Q: Which surface of the target does this binder cover?

A: It covers a largely greasy patch, built from helices and the loops beside them, with acidic side chains and a lysine among the oily ones. The target is a DjlA N-terminal domain-containing co-chaperone from Melioribacter, and the binder is a nanobody. Every structure and every binding outcome here comes from computation; nothing has been measured at the bench. Residues are numbered sequentially along each chain shown, so nanobody positions may differ from standard antibody schemes.

Target sequence: MELSLIDRSNYLKGILILIGKDKKLSIKEKNMFKSLGKALGFGEEFCEEVMEDLLENEYLIEEPPRFEKKEIAKLFFKDGLKLALSDGDIHLYELNWLNLVAEKNELDKEWRLYTYNNFKEYYNGFDGNFEIEKILSHQT

Starting nanobody: EVQLQASGGGLVQAGGSLRLSCAASRSVSSFLRAGWYRQAPGKQRELVASITIIDLLKYPDSVKGRFAISRDNAENTVYLQMNSLKPEDTAVYYCNTITLDGEEFWGQGTQVTVSS

A model of the two together, with the target as the first chain:
Amino acid sequence: MELSLIDRSNYLKGILILIGKDKKLSIKEKNMFKSLGKALGFGEEFCEEVMEDLLENEYLIEEPPRFEKKEIAKLFFKDGLKLALSDGDIHLYELNWLNLVAEKNELDKEWRLYTYNNFKEYYNGFDGNFEIEKILSHQT
Amino acid sequence: EVQLQASGGGLVQAGGSLRLSCAASRSVSSFLRAGWYRQAPGKQRELVASITIIDLLKYPDSVKGRFAISRDNAENTVYLQMNSLKPEDTAVYYCNTITLDGEEFWGQGTQVTVSS
């Protein structure tokens, strides 16, 4: 599976919206965002710039992205849960955003509920790996 | 090489509107950042609006709420909608882009003149 530049851009945008909803980015979230951005092919300076701009300007277009394939959207949902749970429990606005993106990509409600419950029960912290990296490593 | 062609300038009365267009020779969906700058006589060039590849928008306070930048991938064009124009908006307007490789390209200017 290959990721287009549009899908990579939408993936990064969707994650930035998720972690930036309250205009506070923890050091952990900043580092995770930059690591994800690098995996998606974006430079560290660009990732730092957009995080700074988000905190200073509130004009990020918050339309839920549509990915080329549902499989990419499933990876997004899982990576979003990893980020949202990185500081403890998920906030309602984070869960709402993940559900909006899932709905835009027609992800099954049963799959979403199962995935969320599985993460809440068994997720024990970020292990340094994003779900999207599983398909990106095959592209190199 | 990216070629940028700005158009849509002109003479307009205060309170009026104009829409500037920046046509690109390469897909605008691949620009890390595209923007509009302006330069009035005797003044330094200043940012007016920018949009990133992830659709993060930026405006200085002087135009916030009056100007809107947008990108149209189908027309391969970046737009600047300018509303509620004031005489102090009179300037030559330039579009520019930063590509994925970090290179910066500039278009030719288009004159906007706002009469009182």

On the target, helices supply L5, I6, S9, L12, K13, L16, F46, E49, V50, D53 and E56, while loops add G41, F42, N57, Y59 and L60. The starting binder meets them mainly through CDR2. Its I54 sits against S9, L12, K13 and V50, and its D55 pairs with K13. In CDR1, R33 forms salt bridges with E49 and D53; in CDR3, L100 touches L5. This design is the first current lead.

Q: In a hypothetical where the current lead acquires T to I at position 52 and Y to E at position 59, both in CDR2, which direction would binding move?

A: Sharply downward, by prediction, so the lead stays. Before the round, T52 rests on the target's F46 and the binder's Y59 stacks against the target's own Y59. The variant has no reliably modelled placement, so its new contacts can't be read. One plausible factor is that glutamate puts a charge where an aromatic ring had been, but the two substitutions can't be separated.

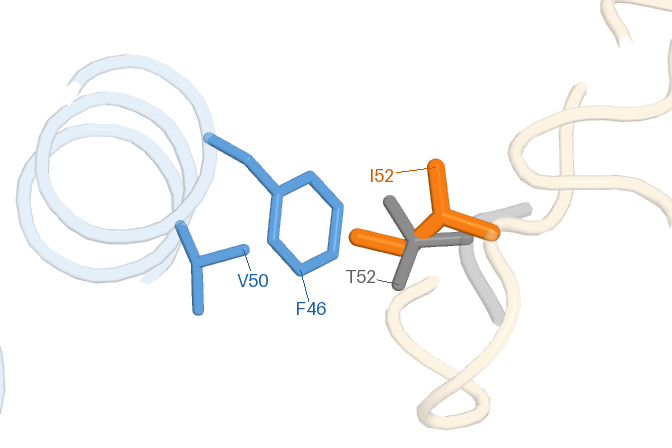
T to I at position 52, with the old side chain in gray, the new one in orange, and the target's F46 and V50 in blue. Here and below, any dashes link polar atoms that lie close in one sampled model; the discussion ignores those that don't recur across predictions.

Q: Which better describes the variant with L to T at position 56 (CDR2) and L to M at position 100 (CDR3): a stronger binder than the current lead, or a weaker one?

A: A stronger binder, the model predicts, and it becomes the current lead. L56 touches V50, D53 and L60; T56 keeps only V50. M100 holds on to L5 and adds F42, perhaps because methionine is long and flexible. T52 also gains V50, while I53 loses F42 and L57 loses Y59. The round doesn't show which substitution helps.

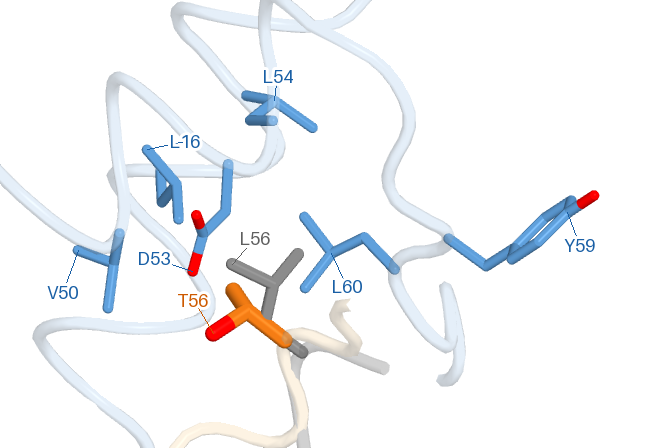
L to T at position 56, drawn with target residues including V50, D53 and L60.

Q: Suppose someone swapped in I to W at position 54 and L to A at position 57, both in CDR2. Would that be an upgrade for binding?

A: No, a large predicted downgrade, and the lead is unchanged. I54 nestles among S9, L12, K13 and V50, whereas L57 contributes through its backbone, hydrogen-bonding to E58 and Y59. The variant's pose is too uncertain to show what replaces these contacts. Tryptophan's bulk may be too much for the space isoleucine fills, though the alanine could share the blame.

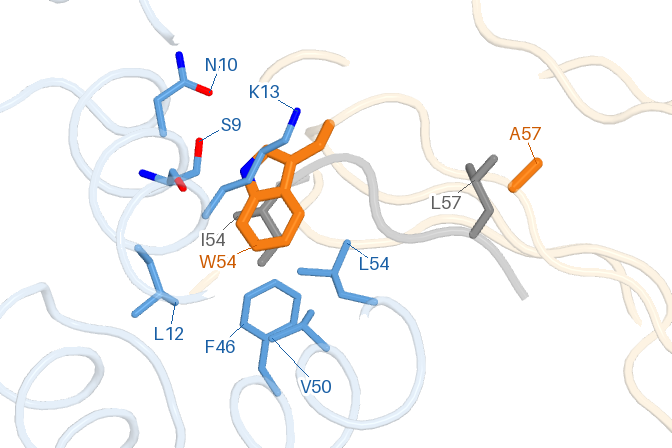
I to W at position 54 and L to A at position 57, near the target's S9, L12, K13 and V50.

Q: Is the variant with I to L at position 53 and I to A at position 54, again in CDR2, an improvement over the current lead for binding the target?

A: No, it's a big step backward in the predictions, and the lead holds. I53 lies on L5 and F46, and I54 on S9, L12, K13 and V50. No dependable pose emerges for the variant. Alanine offers far less greasy surface than isoleucine, which may matter here, but leucine at 53 changes at the same time.

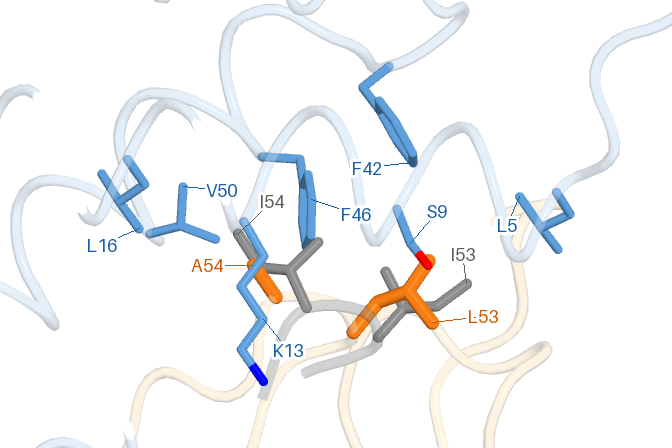
I to A at position 54 and I to L at position 53, near the target's L5, S9, K13, F46 and V50.

Q: In a hypothetical where the current lead acquires S to Q at position 29 and R to K at position 33, both in CDR1, which direction would binding move?

A: Upward, according to the prediction, and this variant takes over as the current lead. S29 has no lasting contact, and Q29 only grazes L5 and I6. R33, which by now merely brushes E49, gives way to K33, which forms a salt bridge with it. That pairing of opposite charges is a likely contributor, though the glutamine can't be ruled out.

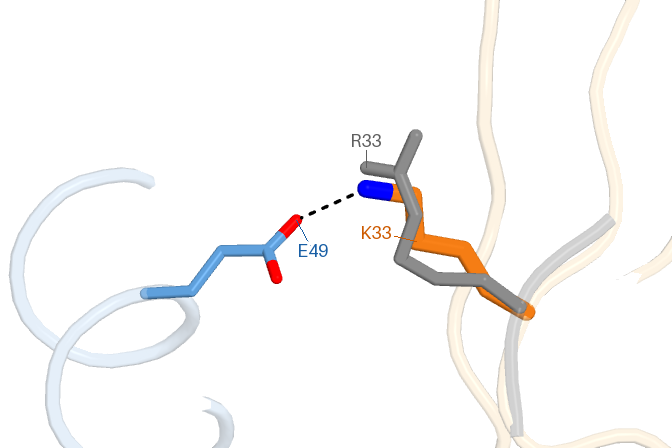
R to K at position 33, beside the target's E49.

Q: Which better describes the variant with T to S at position 52 in CDR2: a stronger binder than the current lead, or a weaker one?

A: A stronger binder, as modelled, and it's now the current lead. This substitution stands alone, so the gain belongs to it. T52 touches F46 and V50; S52 keeps F46 and gives up V50. Meanwhile the backbone of L57 gains a hydrogen bond to N57. The smaller side chain may let the loop settle better, but the contacts alone don't prove it.

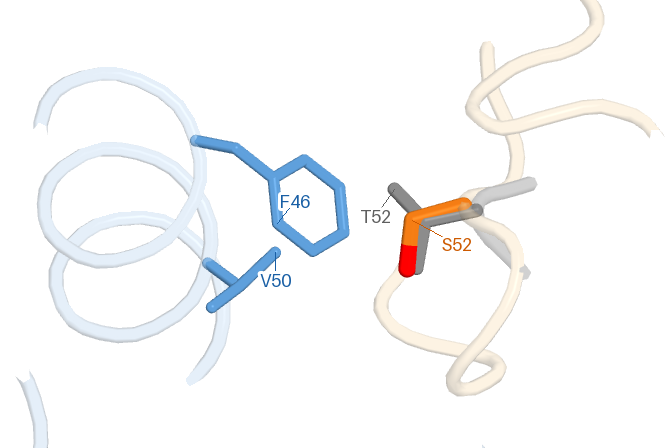
T to S at position 52, with the target's F46 and V50.

Q: Suppose someone swapped in V to I at position 28 (CDR1) and D to E at position 55 (CDR2). Would that be an upgrade for binding?

A: No, a predicted downgrade, so the lead remains. Position 28 has no steady target contact either way. D55 both packs against K13 and pairs with its charge; E55 keeps the salt bridge but loses the packing. Glutamate's extra length may make for a poorer fit, although the round doesn't isolate it.

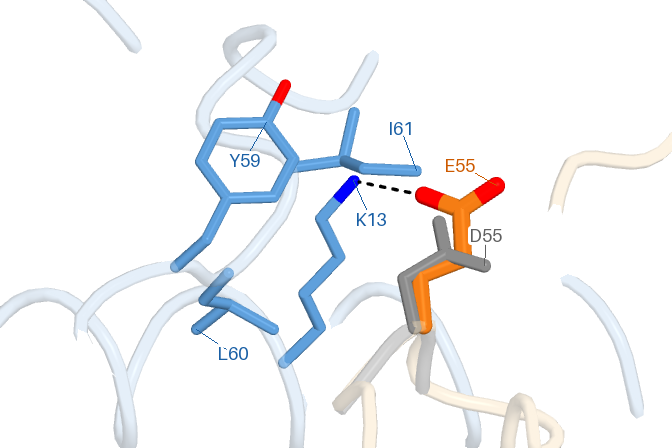
D to E at position 55, near the target's K13, Y59 and L60.

Q: Is the variant with T to L at position 56 in CDR2 an improvement over the current lead for binding the target?

A: No, it's a step backward by prediction, and T56 stays. On paper leucine looks busier: it keeps V50 and adds D53 and L60, and K58 gains a salt bridge with D53. D55, however, no longer packs on K13, though their salt bridge survives. The contacts don't really explain the loss. As a lone substitution, it does show that threonine is favored over leucine in this context.

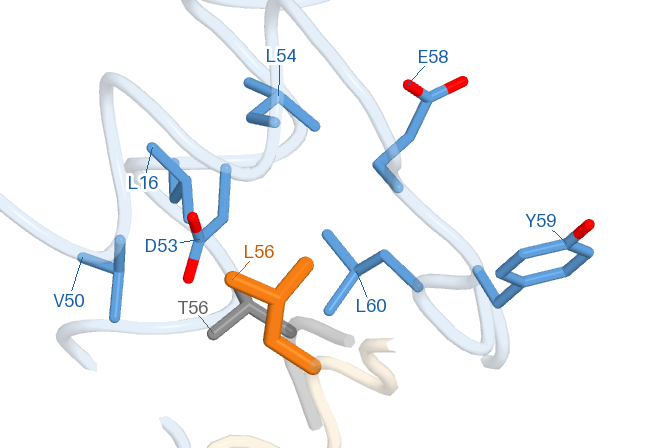
T to L at position 56, with target residues including V50, D53 and L60.

Q: In a hypothetical where the current lead acquires S to Y at position 30 (CDR1) and I to Y at position 54 (CDR2), which direction would binding move?

A: Steeply downward in the model, leaving the lead in place. Y30 packs on L5 and I6, where S30 barely reaches L5. Y54 hydrogen-bonds to the backbone of S9 and touches S9, K13, F46 and V50, but loses L12. The whole pose shifts: D55 loses K13 entirely and S52 loses F46, while K58 gains a salt bridge with D53. Tyrosine's larger, more polar side chain may be what displaces the loop.

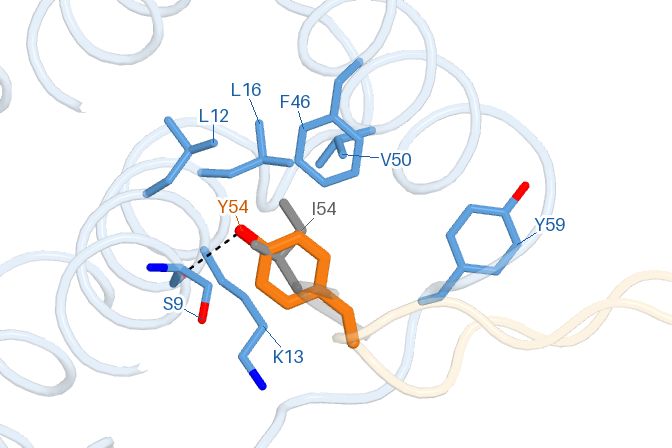
I to Y at position 54, near the target's S9, L12, K13, F46 and V50.

Q: Which better describes the variant with S to R at position 30 (CDR1) and D to H at position 55 (CDR2): a stronger binder than the current lead, or a weaker one?

A: A weaker one, by prediction, and the lead stands. R30 packs on L5, which S30 only skims. H55 merely grazes K13 and L60, so the salt bridge with K13 is gone, as is the backbone hydrogen bond from L57 to N57. Histidine lacks aspartate's negative charge, a probable reason for the drop.

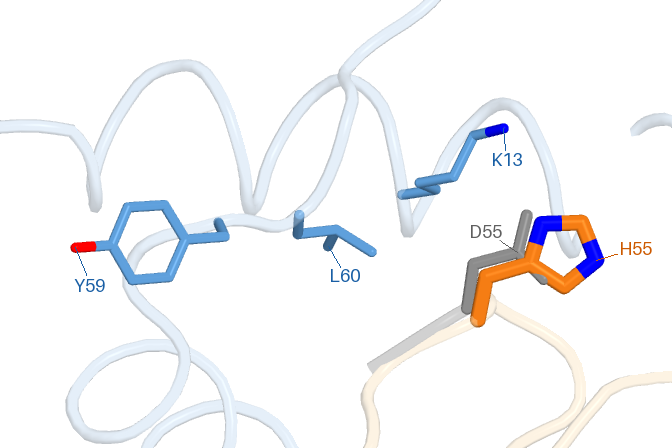
D to H at position 55, near the target's K13, Y59 and L60.

Q: Suppose someone swapped in I to Y at position 54 and K to N at position 58, both in CDR2. Would that be an upgrade for binding?

A: No, a severe downgrade in the predictions, and the lead is kept. I54 has its usual neighbors, S9, L12, K13 and V50, and K58 lies against D53. The variant can't be placed with any certainty. Asparagine gives up the positive charge facing an acidic residue, which may add to the trouble of tyrosine at 54.

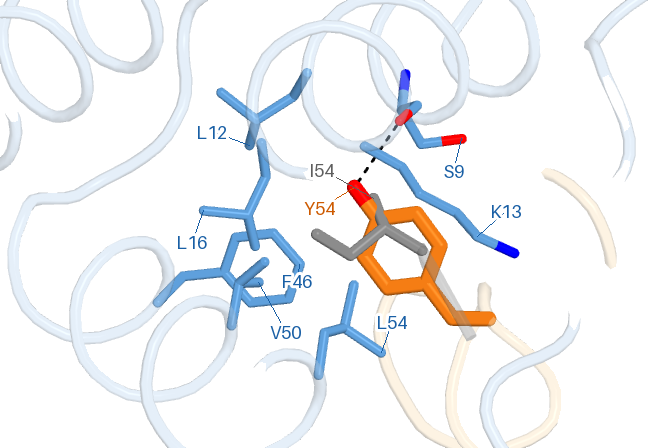
I to Y at position 54, near the target's S9, L12, K13, F46 and V50.

Q: Is the variant with S to Y at position 52 and D to E at position 55, both in CDR2, an improvement over the current lead for binding the target?

A: No, it's a long step backward, the model predicts, and the lead doesn't change. Y52 gains plenty, packing on F46, E49 and V50 and hydrogen-bonding to E49 and D53. Yet K33 no longer packs on E49, T56 trades V50 for L60, and E55 keeps only the salt bridge with K13. A bulky ring at 52 may disturb its neighbors more than its own contacts repay.

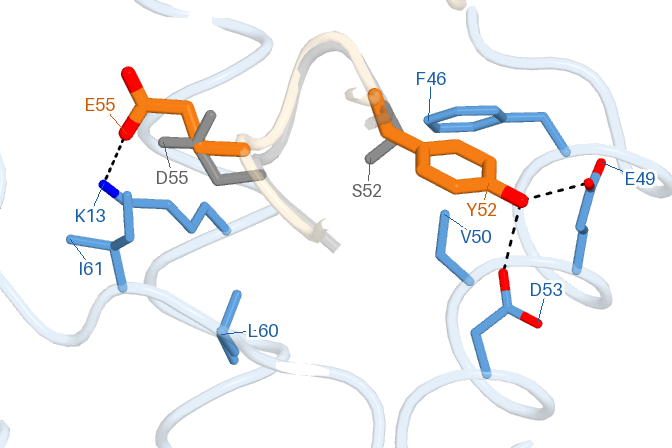
S to Y at position 52 and D to E at position 55, with target residues including K13, F46, E49, V50 and D53.

Q: In a hypothetical where the current lead acquires V to I at position 28 (CDR1) and E to S at position 104 (CDR3), which direction would binding move?

A: Downward, most likely, so the lead carries on. Neither position has a steady target contact before or after, and the one visible change is a gain, with Q29 now packing on I6. The contacts offer no explanation for the loss.

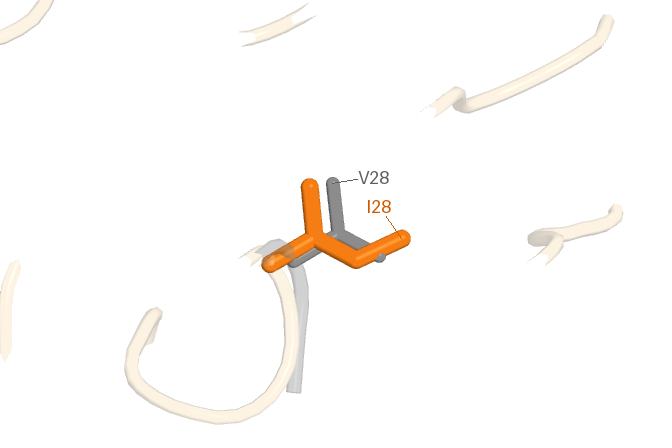
V to I at position 28, where no target residue is close enough to be drawn.

Q: Which better describes the variant with I to M at position 53 and I to T at position 54, both in CDR2: a stronger binder than the current lead, or a weaker one?

A: A much weaker one, by prediction, and the lead survives. I53 packs on L5, S9 and F46, beside I54 on S9, L12, K13 and V50. The variant's own pose isn't trustworthy. Threonine is smaller and more polar than isoleucine, a poor match for a greasy contact, but methionine's share is unknown.

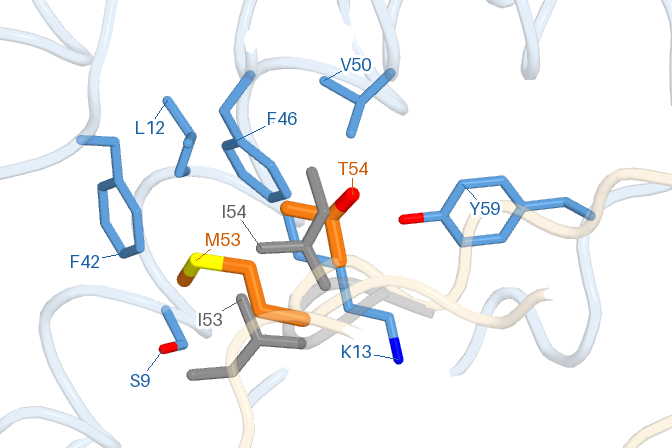
I to T at position 54 and I to M at position 53, laid onto the earlier design's pose, with target residues including S9, L12, K13, F46 and V50.

Q: Suppose someone swapped in D to L at position 55 and T to L at position 56, both in CDR2. Would that be an upgrade for binding?

A: No, a large predicted downgrade, and the lead is retained. L56 spreads over V50, D53, L54 and L60, and K58 gains a salt bridge with D53. L55, though, only skims K13 and L60, and the salt bridge to K13 disappears. An uncharged side chain can't replace that pairing, which may be why this falls further than leucine at 56 alone.

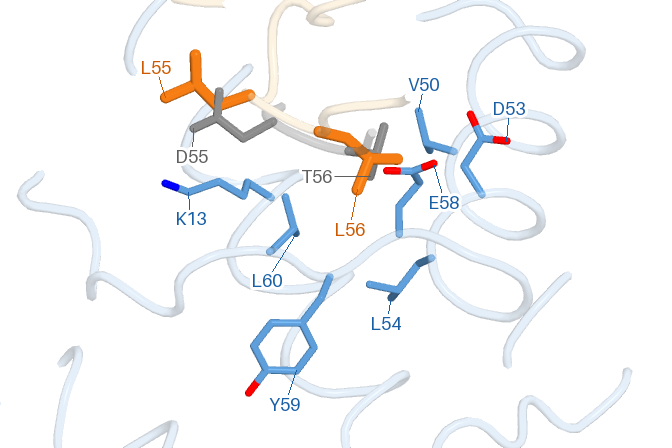
T to L at position 56 and D to L at position 55, with target residues including K13, V50, D53 and L60.

Q: Which design finishes as the overall best?

A: It's the lead set by T to S at position 52, which also carries Q29, K33, T56 and M100. It is predicted to bind far better than the starting nanobody.

Final nanobody: EVQLQASGGGLVQAGGSLRLSCAASRSVQSFLKAGWYRQAPGKQRELVASISIIDTLKYPDSVKGRFAISRDNAENTVYLQMNSLKPEDTAVYYCNTITMDGEEFWGQGTQVTVSS

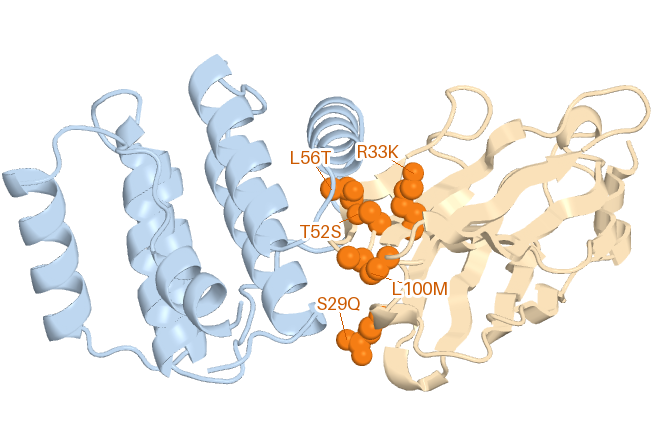
The whole final complex, with the target in pale blue, the binder in pale orange, and the side chains that differ from the start as orange spheres.

Q: What does this target want from a binder?

A: The predictions favor a CDR2 loop with a greasy center and well-placed charges. Position 54 carries much of the interface: isoleucine suits S9, L12, K13 and V50, and every round replacing it with W, A, Y or T falls far, though always alongside another substitution. I53 covers L5, S9 and F46 and is best kept, but its replacements were never tested alone.

Position 55 wants a negative charge facing K13, and aspartate looks better than glutamate; this too rests on paired substitutions. Small side chains are favored at 52, where serine beats threonine, and at 56, where threonine beats leucine. Both comparisons are clean. K33 facing E49 and M100 against L5 and F42 belong to the best design, though each arrived with a partner. Keeping K58 near D53 and Y59 near the target's Y59 is the cautious choice.

What to avoid is bulk at 52 or 54, loss of the charge at 55, and trust in contact tallies, since several variants gain contacts and still lose predicted binding.